User: What surface does this antibody Fv cover on its target, a thioesterase domain-containing protein from Hyphomicrobiales?

Target: MGLLAGAALVLPSLPAEAKTQQAAMPPNATSPHQADVYLLRGFADIFSTGIDEIGAELQAAGVNAHVQGHAAWRLVLNRIVADQQKNGHLPVVLIGHSLGANAAIYIAEELERRGIAVDYMATFAATGPDPLPGNVRRVVNFYFKQHGWGLPLVPGPRFHGHLENRDFSNAKDVGHFNIEKQRPLQAEVVRDVLAVVNAD

Starting Fv: VH: EVQLVQSGAEVKKPGESLKISCKGSGYSSIDSVIGWVRQMPGKGLEWMGIISPYLGLSRYSPSFQGQVTISADKSITTAYLQWSSLKASDTAMYYCARLEIIGKGVLYDLWGQGTLVTVSS VL: DIVMTQTPLSSPVTLGQPASISCRSSQSLDLFLGHNQLSWLQQRPGQPPRLLIYEASIRFSGVPDRFSGSGAGTDFTLKISRVEAEDVGVYYCMQTRQLPLTFGGGTKVEIK

This is the structural model for those sequences.
Amino acid sequence: MGLLAGAALVLPSLPAEAKTQQAAMPPNATSPHQADVYLLRGFADIFSTGIDEIGAELQAAGVNAHVQGHAAWRLVLNRIVADQQKNGHLPVVLIGHSLGANAAIYIAEELERRGIAVDYMATFAATGPDPLPGNVRRVVNFYFKQHGWGLPLVPGPRFHGHLENRDFSNAKDVGHFNIEKQRPLQAEVVRDVLAVVNAD
Amino acid sequence: EVQLVQSGAEVKKPGESLKISCKGSGYSSIDSVIGWVRQMPGKGLEWMGIISPYLGLSRYSPSFQGQVTISADKSITTAYLQWSSLKASDTAMYYCARLEIIGKGVLYDLWGQGTLVTVSS
Amino acid sequence: DIVMTQTPLSSPVTLGQPASISCRSSQSLDLFLGHNQLSWLQQRPGQPPRLLIYEASIRFSGVPDRFSGSGAGTDFTLKISRVEAEDVGVYYCMQTRQLPLTFGGGTKVEIK
Repeated sequence: MGLLAGAALVLPSLPAEAKTQQAAMPPNATSPHQADVYLLRGFADIFSTGIDEIGAELQAAGVNAHVQGHAAWRLVLNRIVADQQKNGHLPVVLIGHSLGANAAIYIAEELERRGIAVDYMATFAATGPDPLPGNVRRVVNFYFKQHGWGLPLVPGPRFHGHLENRDFSNAKDVGHFNIEKQRPLQAEVVRDVLAVVNAD
Repeated sequence: EVQLVQSGAEVKKPGESLKISCKGSGYSSIDSVIGWVRQMPGKGLEWMGIISPYLGLSRYSPSFQGQVTISADKSITTAYLQWSSLKASDTAMYYCARLEIIGKGVLYDLWGQGTLVTVSS
Repeated sequence: DIVMTQTPLSSPVTLGQPASISCRSSQSLDLFLGHNQLSWLQQRPGQPPRLLIYEASIRFSGVPDRFSGSGAGTDFTLKISRVEAEDVGVYYCMQTRQLPLTFGGGTKVEIK
């Protein structure tokens, strides 16, 4: 699987097989899609390769995860809405880095207007995040307190989900362009996504 | 004091190689992205590409892909622009600039003083 | 590639009078619902470029309030309310919506 194109990393590296059946989904009346899982890169794409790594790990675990640039957030929104209309409610997962973290929140805001919940969100170093909308059930945010290079998320007036803000301002050798590349954080997010997608 | 300091002016002949530098100070290299911009004599600004010195990853303008090499040394917070074989048409002022993301905006907030490269036979 | 077109090419202005510079893009620069990825730069004679405005209308730190930016989508304007001698130079718009980043052709402001 060479997502990691000599150039790139492990990520989509090599996509998927029937390795992880969606066998974890039998108890619900879902469509052939098991979840709507989207990961959003920040500026210039190449500075968010940790997003591609998370995507590749989810794909290797049998999740139909999609990695997109942040500028495609309207396309991602439209695909989620269409899939939810066609197939009924599926878990919705949004993950983003930098401008992609901002984009994940924009998508969630638009999904709220359409009555669609976001079951899990993970954000890395959001630079200008809007307040969290009411449809986000759980979010973990990894951030710095320096120069707007990653901000804590703030609940909006309708937010009643679970928010965890994790401050890395004092972490050695961790910054805006590598926080989403930290293996322990990636592993945590992958574990959380698998728990959401596989929930009974 | 936050600044970008570029290497001095160069006078070269066609076919010679050249590597010019842009050294940052007063900020951490882990969170920097450096762009290169060409300005030919009497002309406007042209974006050449960007690099993260910490990651060593770059992206080029299509017009400059294969024409120059953008590289960096993160240990000294320095970006480089390099030609393997200069042409007279490479005569220009070359600026480096720091790319910044403030809120939802992407911008160049800090500019080097420029390096004049003159290529003549 | 997003093409940036500036007008006028030259703007001779009497000291103390306003100047207005137009920039048009070949595609919308709106990225995040009203967050237009458009910057204005000033290049004084013999100097490097300097950031004036980002996100179409936000003045960068230290920029005098006689400079203002406006516009959205594909149509943007930089205004100098009262031109001073130090404002002589070339002004560029620049889009940061997508790679490759691209500049307008420049507008020379000069005192007549």

Advisor: It covers a patch of loops and helices rich in aromatic side chains. VH lies across F43, F47, W149 and the loop around H176, while VL meets A44, H70 and W73. Numbering is sequential along each chain. Binder residues carry VH or VL, and all others belong to the target. Every structure and outcome here is a computed prediction, with no experiment behind it.

User: What does the first trial, VH V106A with VL L33P, do?

Advisor: Predicted affinity increases, so this becomes the parent, the design that further swaps build on. VL P33 keeps the leucine's contact with W73 and also reaches target Y106, while the smaller VH A106 still touches F43. Proline may sit well against the two rings, but neither swap is tested alone.

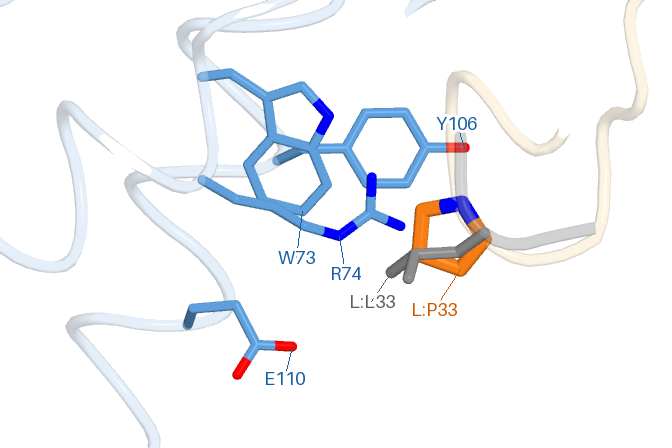
VL L33P near W73 and Y106, with the old side chain gray, the new one orange and target residues blue. The close-ups each come from a single predicted structure, whose polar contacts are dashed; a bond that most other predictions lack is treated as absent in the text.

User: What about VH I101K/K104M?

Advisor: The pair is predicted to weaken binding. VH I101 nestles against target F43, L99, T127 and F177, whereas lysine only grazes W149. VH M104 still lies against Y106 and G128 but loses the hydrogen bonds to them and a salt bridge to D130. Putting a charge in a largely nonpolar site is a likely cost.

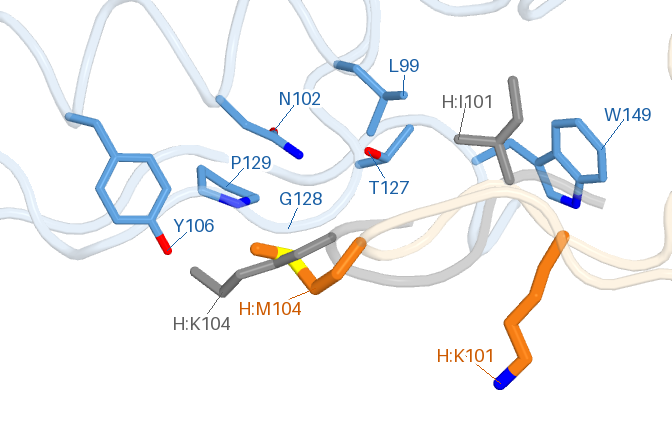
VH I101K/K104M among target L99, Y106, T127, G128 and W149.

User: And VH D31N/L55Y?

Advisor: Predicted affinity hardly moves, and the parent stays. Like aspartate, VH N31 hydrogen-bonds to the H176 backbone, though its packing shifts from G175 to W149. VH Y55 keeps the contact with K181 but gives up F47.

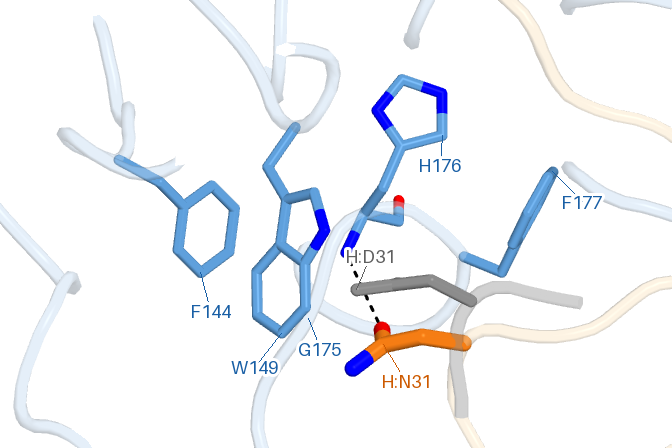
VH D31N beside W149, G175 and H176.

User: How does VH I30W with VL P33I fare?

Advisor: This variant is predicted to bind more weakly. VH W30 retains D173 and N178 but loses V174 and G175. VL I33 touches the same rings as proline, while VH K104 comes away from Y106. Either swap could be responsible.

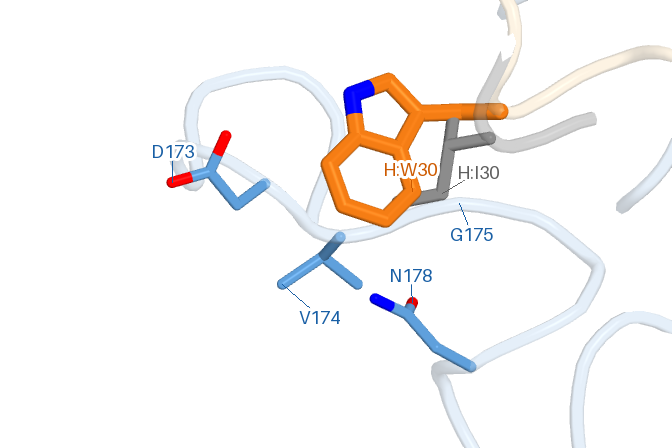
VH I30W beside D173, V174, G175 and N178.

User: What happens with VH I30T alone?

Advisor: It is predicted to be harmless, with no gain, and is not kept. Threonine gives up the isoleucine's packing on D173, V174, G175 and N178 and merely brushes F177, which suggests that this packing contributes little.

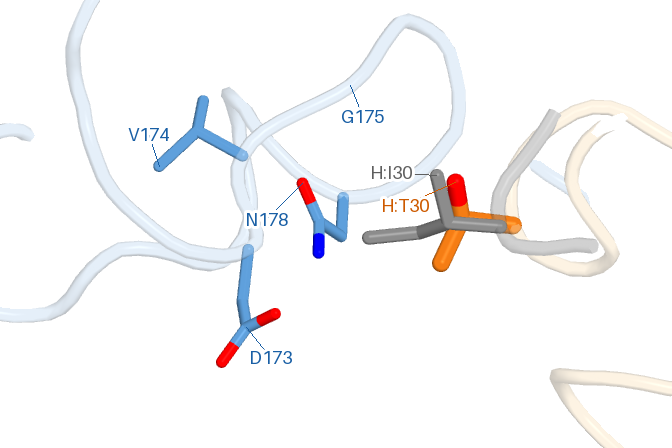
VH I30T beside D173, V174, G175 and N178.

User: And VH I30D with VL L31V/L99Y?

Advisor: Predicted affinity decreases. VH D30 leaves the same loop, VL V31 loses H70 while keeping its backbone hydrogen bonds, and VL Y99 loses the leucine's hold on F43 and A44. Since threonine is tolerated at VH 30, the new charge or the lost VL packing seems the likelier cause.

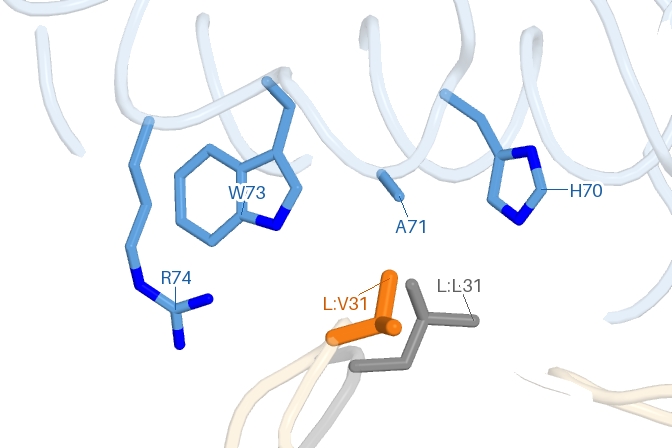
VL L31V near H70, A71, W73 and R74.

User: What does VL R97P do?

Advisor: Predicted binding is about the same, so the parent stands. Proline removes a positive charge near R74 and makes no lasting contact itself. Any relief from repulsion may be small, or offset by VL packing lost at target F43 and L99.

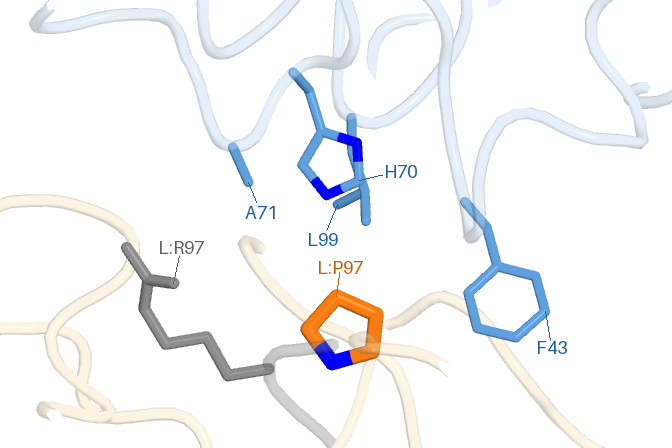
VL R97P with target F43, H70, A71 and L99.

User: How about VH I50W/S52I?

Advisor: Together they are predicted to be harmful. Both positions still touch F47, and VH W50 adds F43 and A44. However, VH L55 loses F47, VH L57 loses I46, and VH Y54 loses its hydrogen bond to N178. The added bulk may push the rest of CDR-H2 out of place.

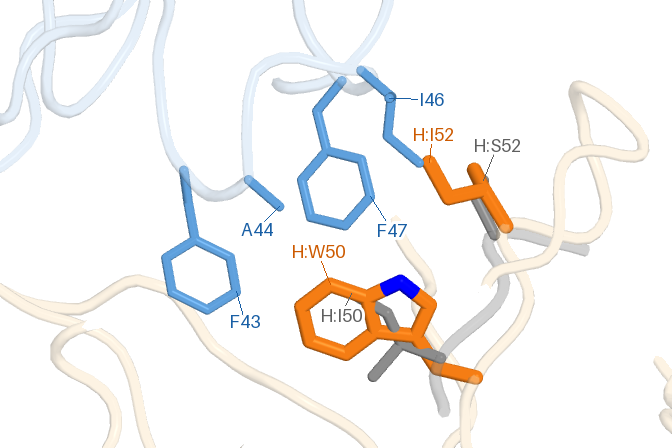
VH I50W/S52I near F43, A44, I46 and F47.

User: And VH D31I/I50Y?

Advisor: These swaps are predicted to weaken binding. VH I31 moves onto H147 and W149, but its side chain cannot hydrogen-bond to the H176 backbone. VH Y50 keeps F47 and adds A44, while VH R59 loses its hydrogen bond to the A44 backbone. Lost polar contacts, crowding or both could explain the result.

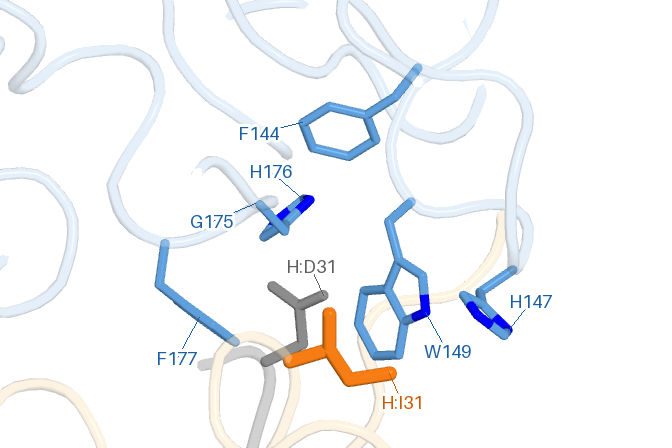
VH D31I near H147, W149, G175 and H176.

User: What comes of VH S32Y?

Advisor: The swap is predicted to be neutral and is left behind. Serine and tyrosine both only skim F177, so the larger ring apparently finds nothing more to grip.

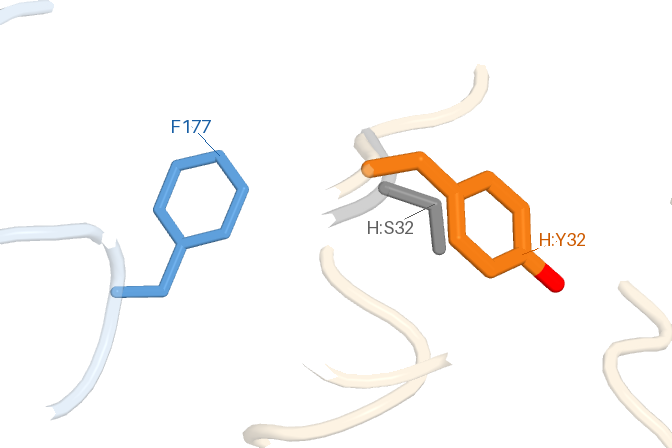
VH S32Y near F177.

User: What about VH E100I?

Advisor: It is predicted to strengthen binding and joins the parent. Glutamate both hydrogen-bonds to W149 and rests against it, while isoleucine keeps only the packing. A nonpolar side chain probably suits the indole ring better, and it avoids the cost of stripping water from a charge.

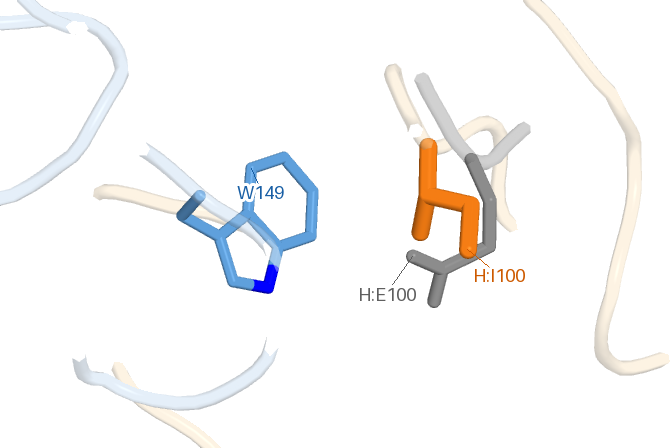
VH E100I beside W149.

User: And VH K104N?

Advisor: Predicted affinity is essentially unchanged, so the parent keeps lysine. Asparagine trades contacts with Y106 and G128, and the D130 salt bridge, for a hydrogen bond to N102. The exchange appears roughly even.

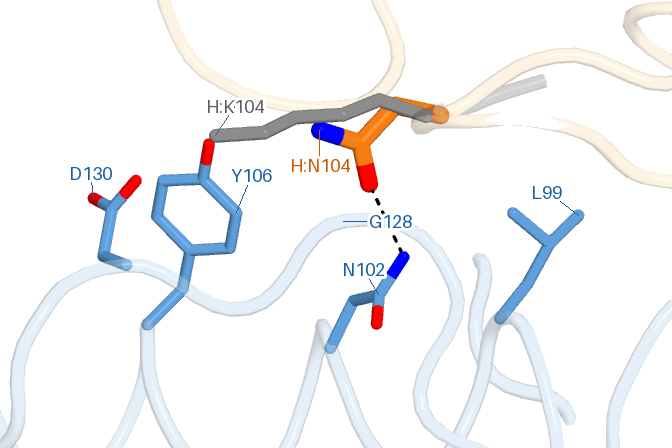
VH K104N among N102, Y106, G128 and D130.

User: What if VH K104N comes with VL D30E/L101I?

Advisor: This combination is predicted to bind more tightly and becomes the parent. VH N104 again bonds to N102. VL E30 loses the aspartate's salt bridge to R74, VL I101 stays on F43, and VL H35 gains a hydrogen bond to Y106. The previous trial implies that at least one VL swap matters, perhaps together with VH N104, but the contacts do not clearly explain the gain.

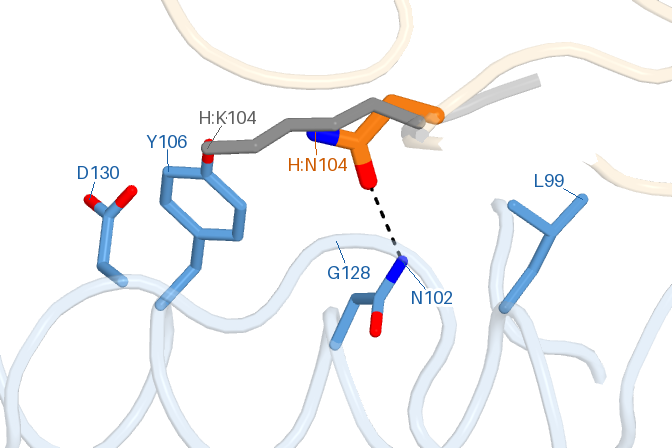
VH K104N with N102, Y106, G128 and D130 around it.

User: How does VH A106S with VL F32Y/T96N do?

Advisor: Predicted affinity decreases. VL Y32 gains hydrogen bonds to H70 and the backbone of target L99 but loses packing on N102. VH S106 still touches F43, while VL N96 loses the threonine's faint contact with it and VL I101 also comes away. Extra polarity near this ring may be unfavorable, though no swap is isolated.

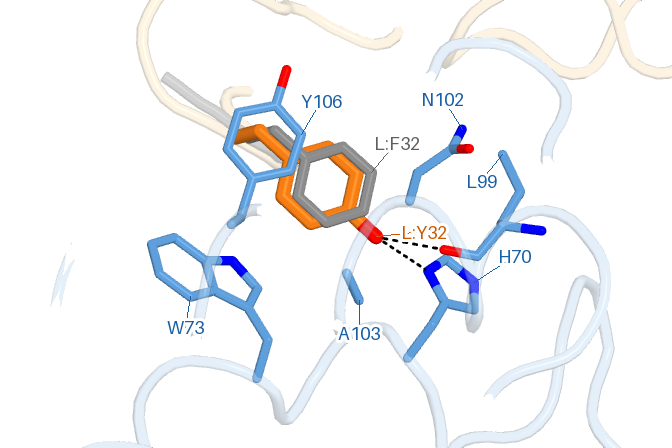
VL F32Y among target H70, W73, L99, N102 and Y106.

User: And VL F32N/L99I?

Advisor: The pair is predicted to be harmful. VL F32 fits against W73, N102, A103 and Y106, whereas asparagine only just reaches W73 and N102. VL I99 preserves the contacts with F43 and A44, so the missing ring is the likelier cause.

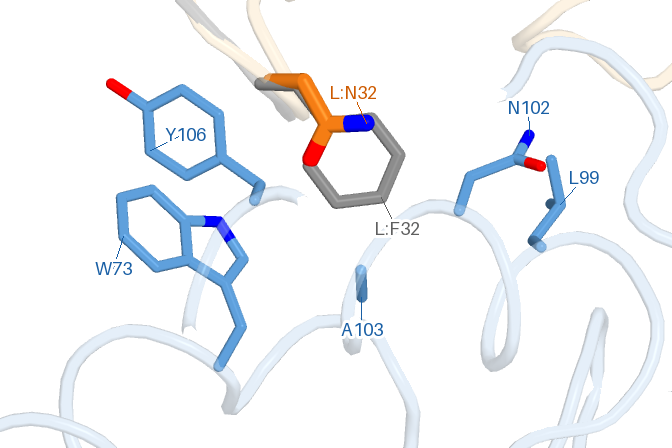
VL F32N among W73, N102, A103 and Y106.

User: Which design ranks highest overall?

Advisor: The one carrying VH E100I/K104N/V106A and VL D30E/L33P/L101I. It is predicted to bind far more tightly than the start, and its interface is modelled with confidence.

Its sequence: VH: EVQLVQSGAEVKKPGESLKISCKGSGYSSIDSVIGWVRQMPGKGLEWMGIISPYLGLSRYSPSFQGQVTISADKSITTAYLQWSSLKASDTAMYYCARLIIIGNGALYDLWGQGTLVTVSS VL: DIVMTQTPLSSPVTLGQPASISCRSSQSLELFPGHNQLSWLQQRPGQPPRLLIYEASIRFSGVPDRFSGSGAGTDFTLKISRVEAEDVGVYYCMQTRQLPITFGGGTKVEIK

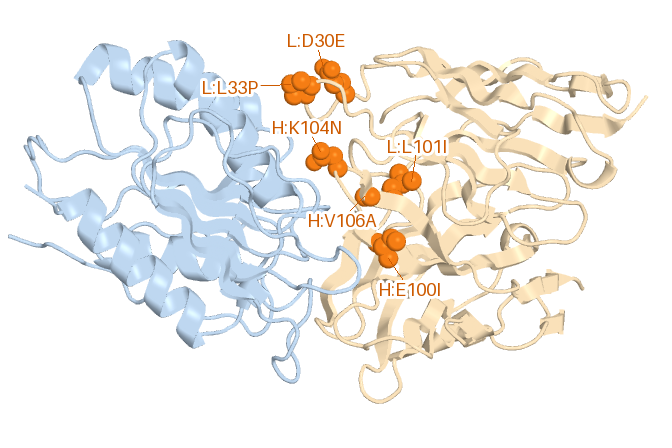
The final complex, with the target pale blue, the binder pale orange and side chains that differ from the start as orange spheres.

User: What does this target want from a binder?

Advisor: The predictions favor nonpolar side chains fitted against its aromatic residues. The clearest case is VH I100 on W149. Combined swaps also support VH I101 against F43 and target L99, VL F32 and VL P33 against W73 and Y106, and aliphatic residues around F43 at VH 106, VL 99 and VL 101.

Polar groups suit particular sites: aspartate or asparagine at VH 31 for the H176 backbone, and asparagine or lysine at VH 104. VH 30 tolerates threonine, and VH 32 tyrosine.

The predictions disfavor designs with a charge at VH 101, large aromatics at VH 50 or more polar replacements for VL F32, although each is seen only alongside other swaps. Extra contacts are best avoided when they cost neighboring residues their own.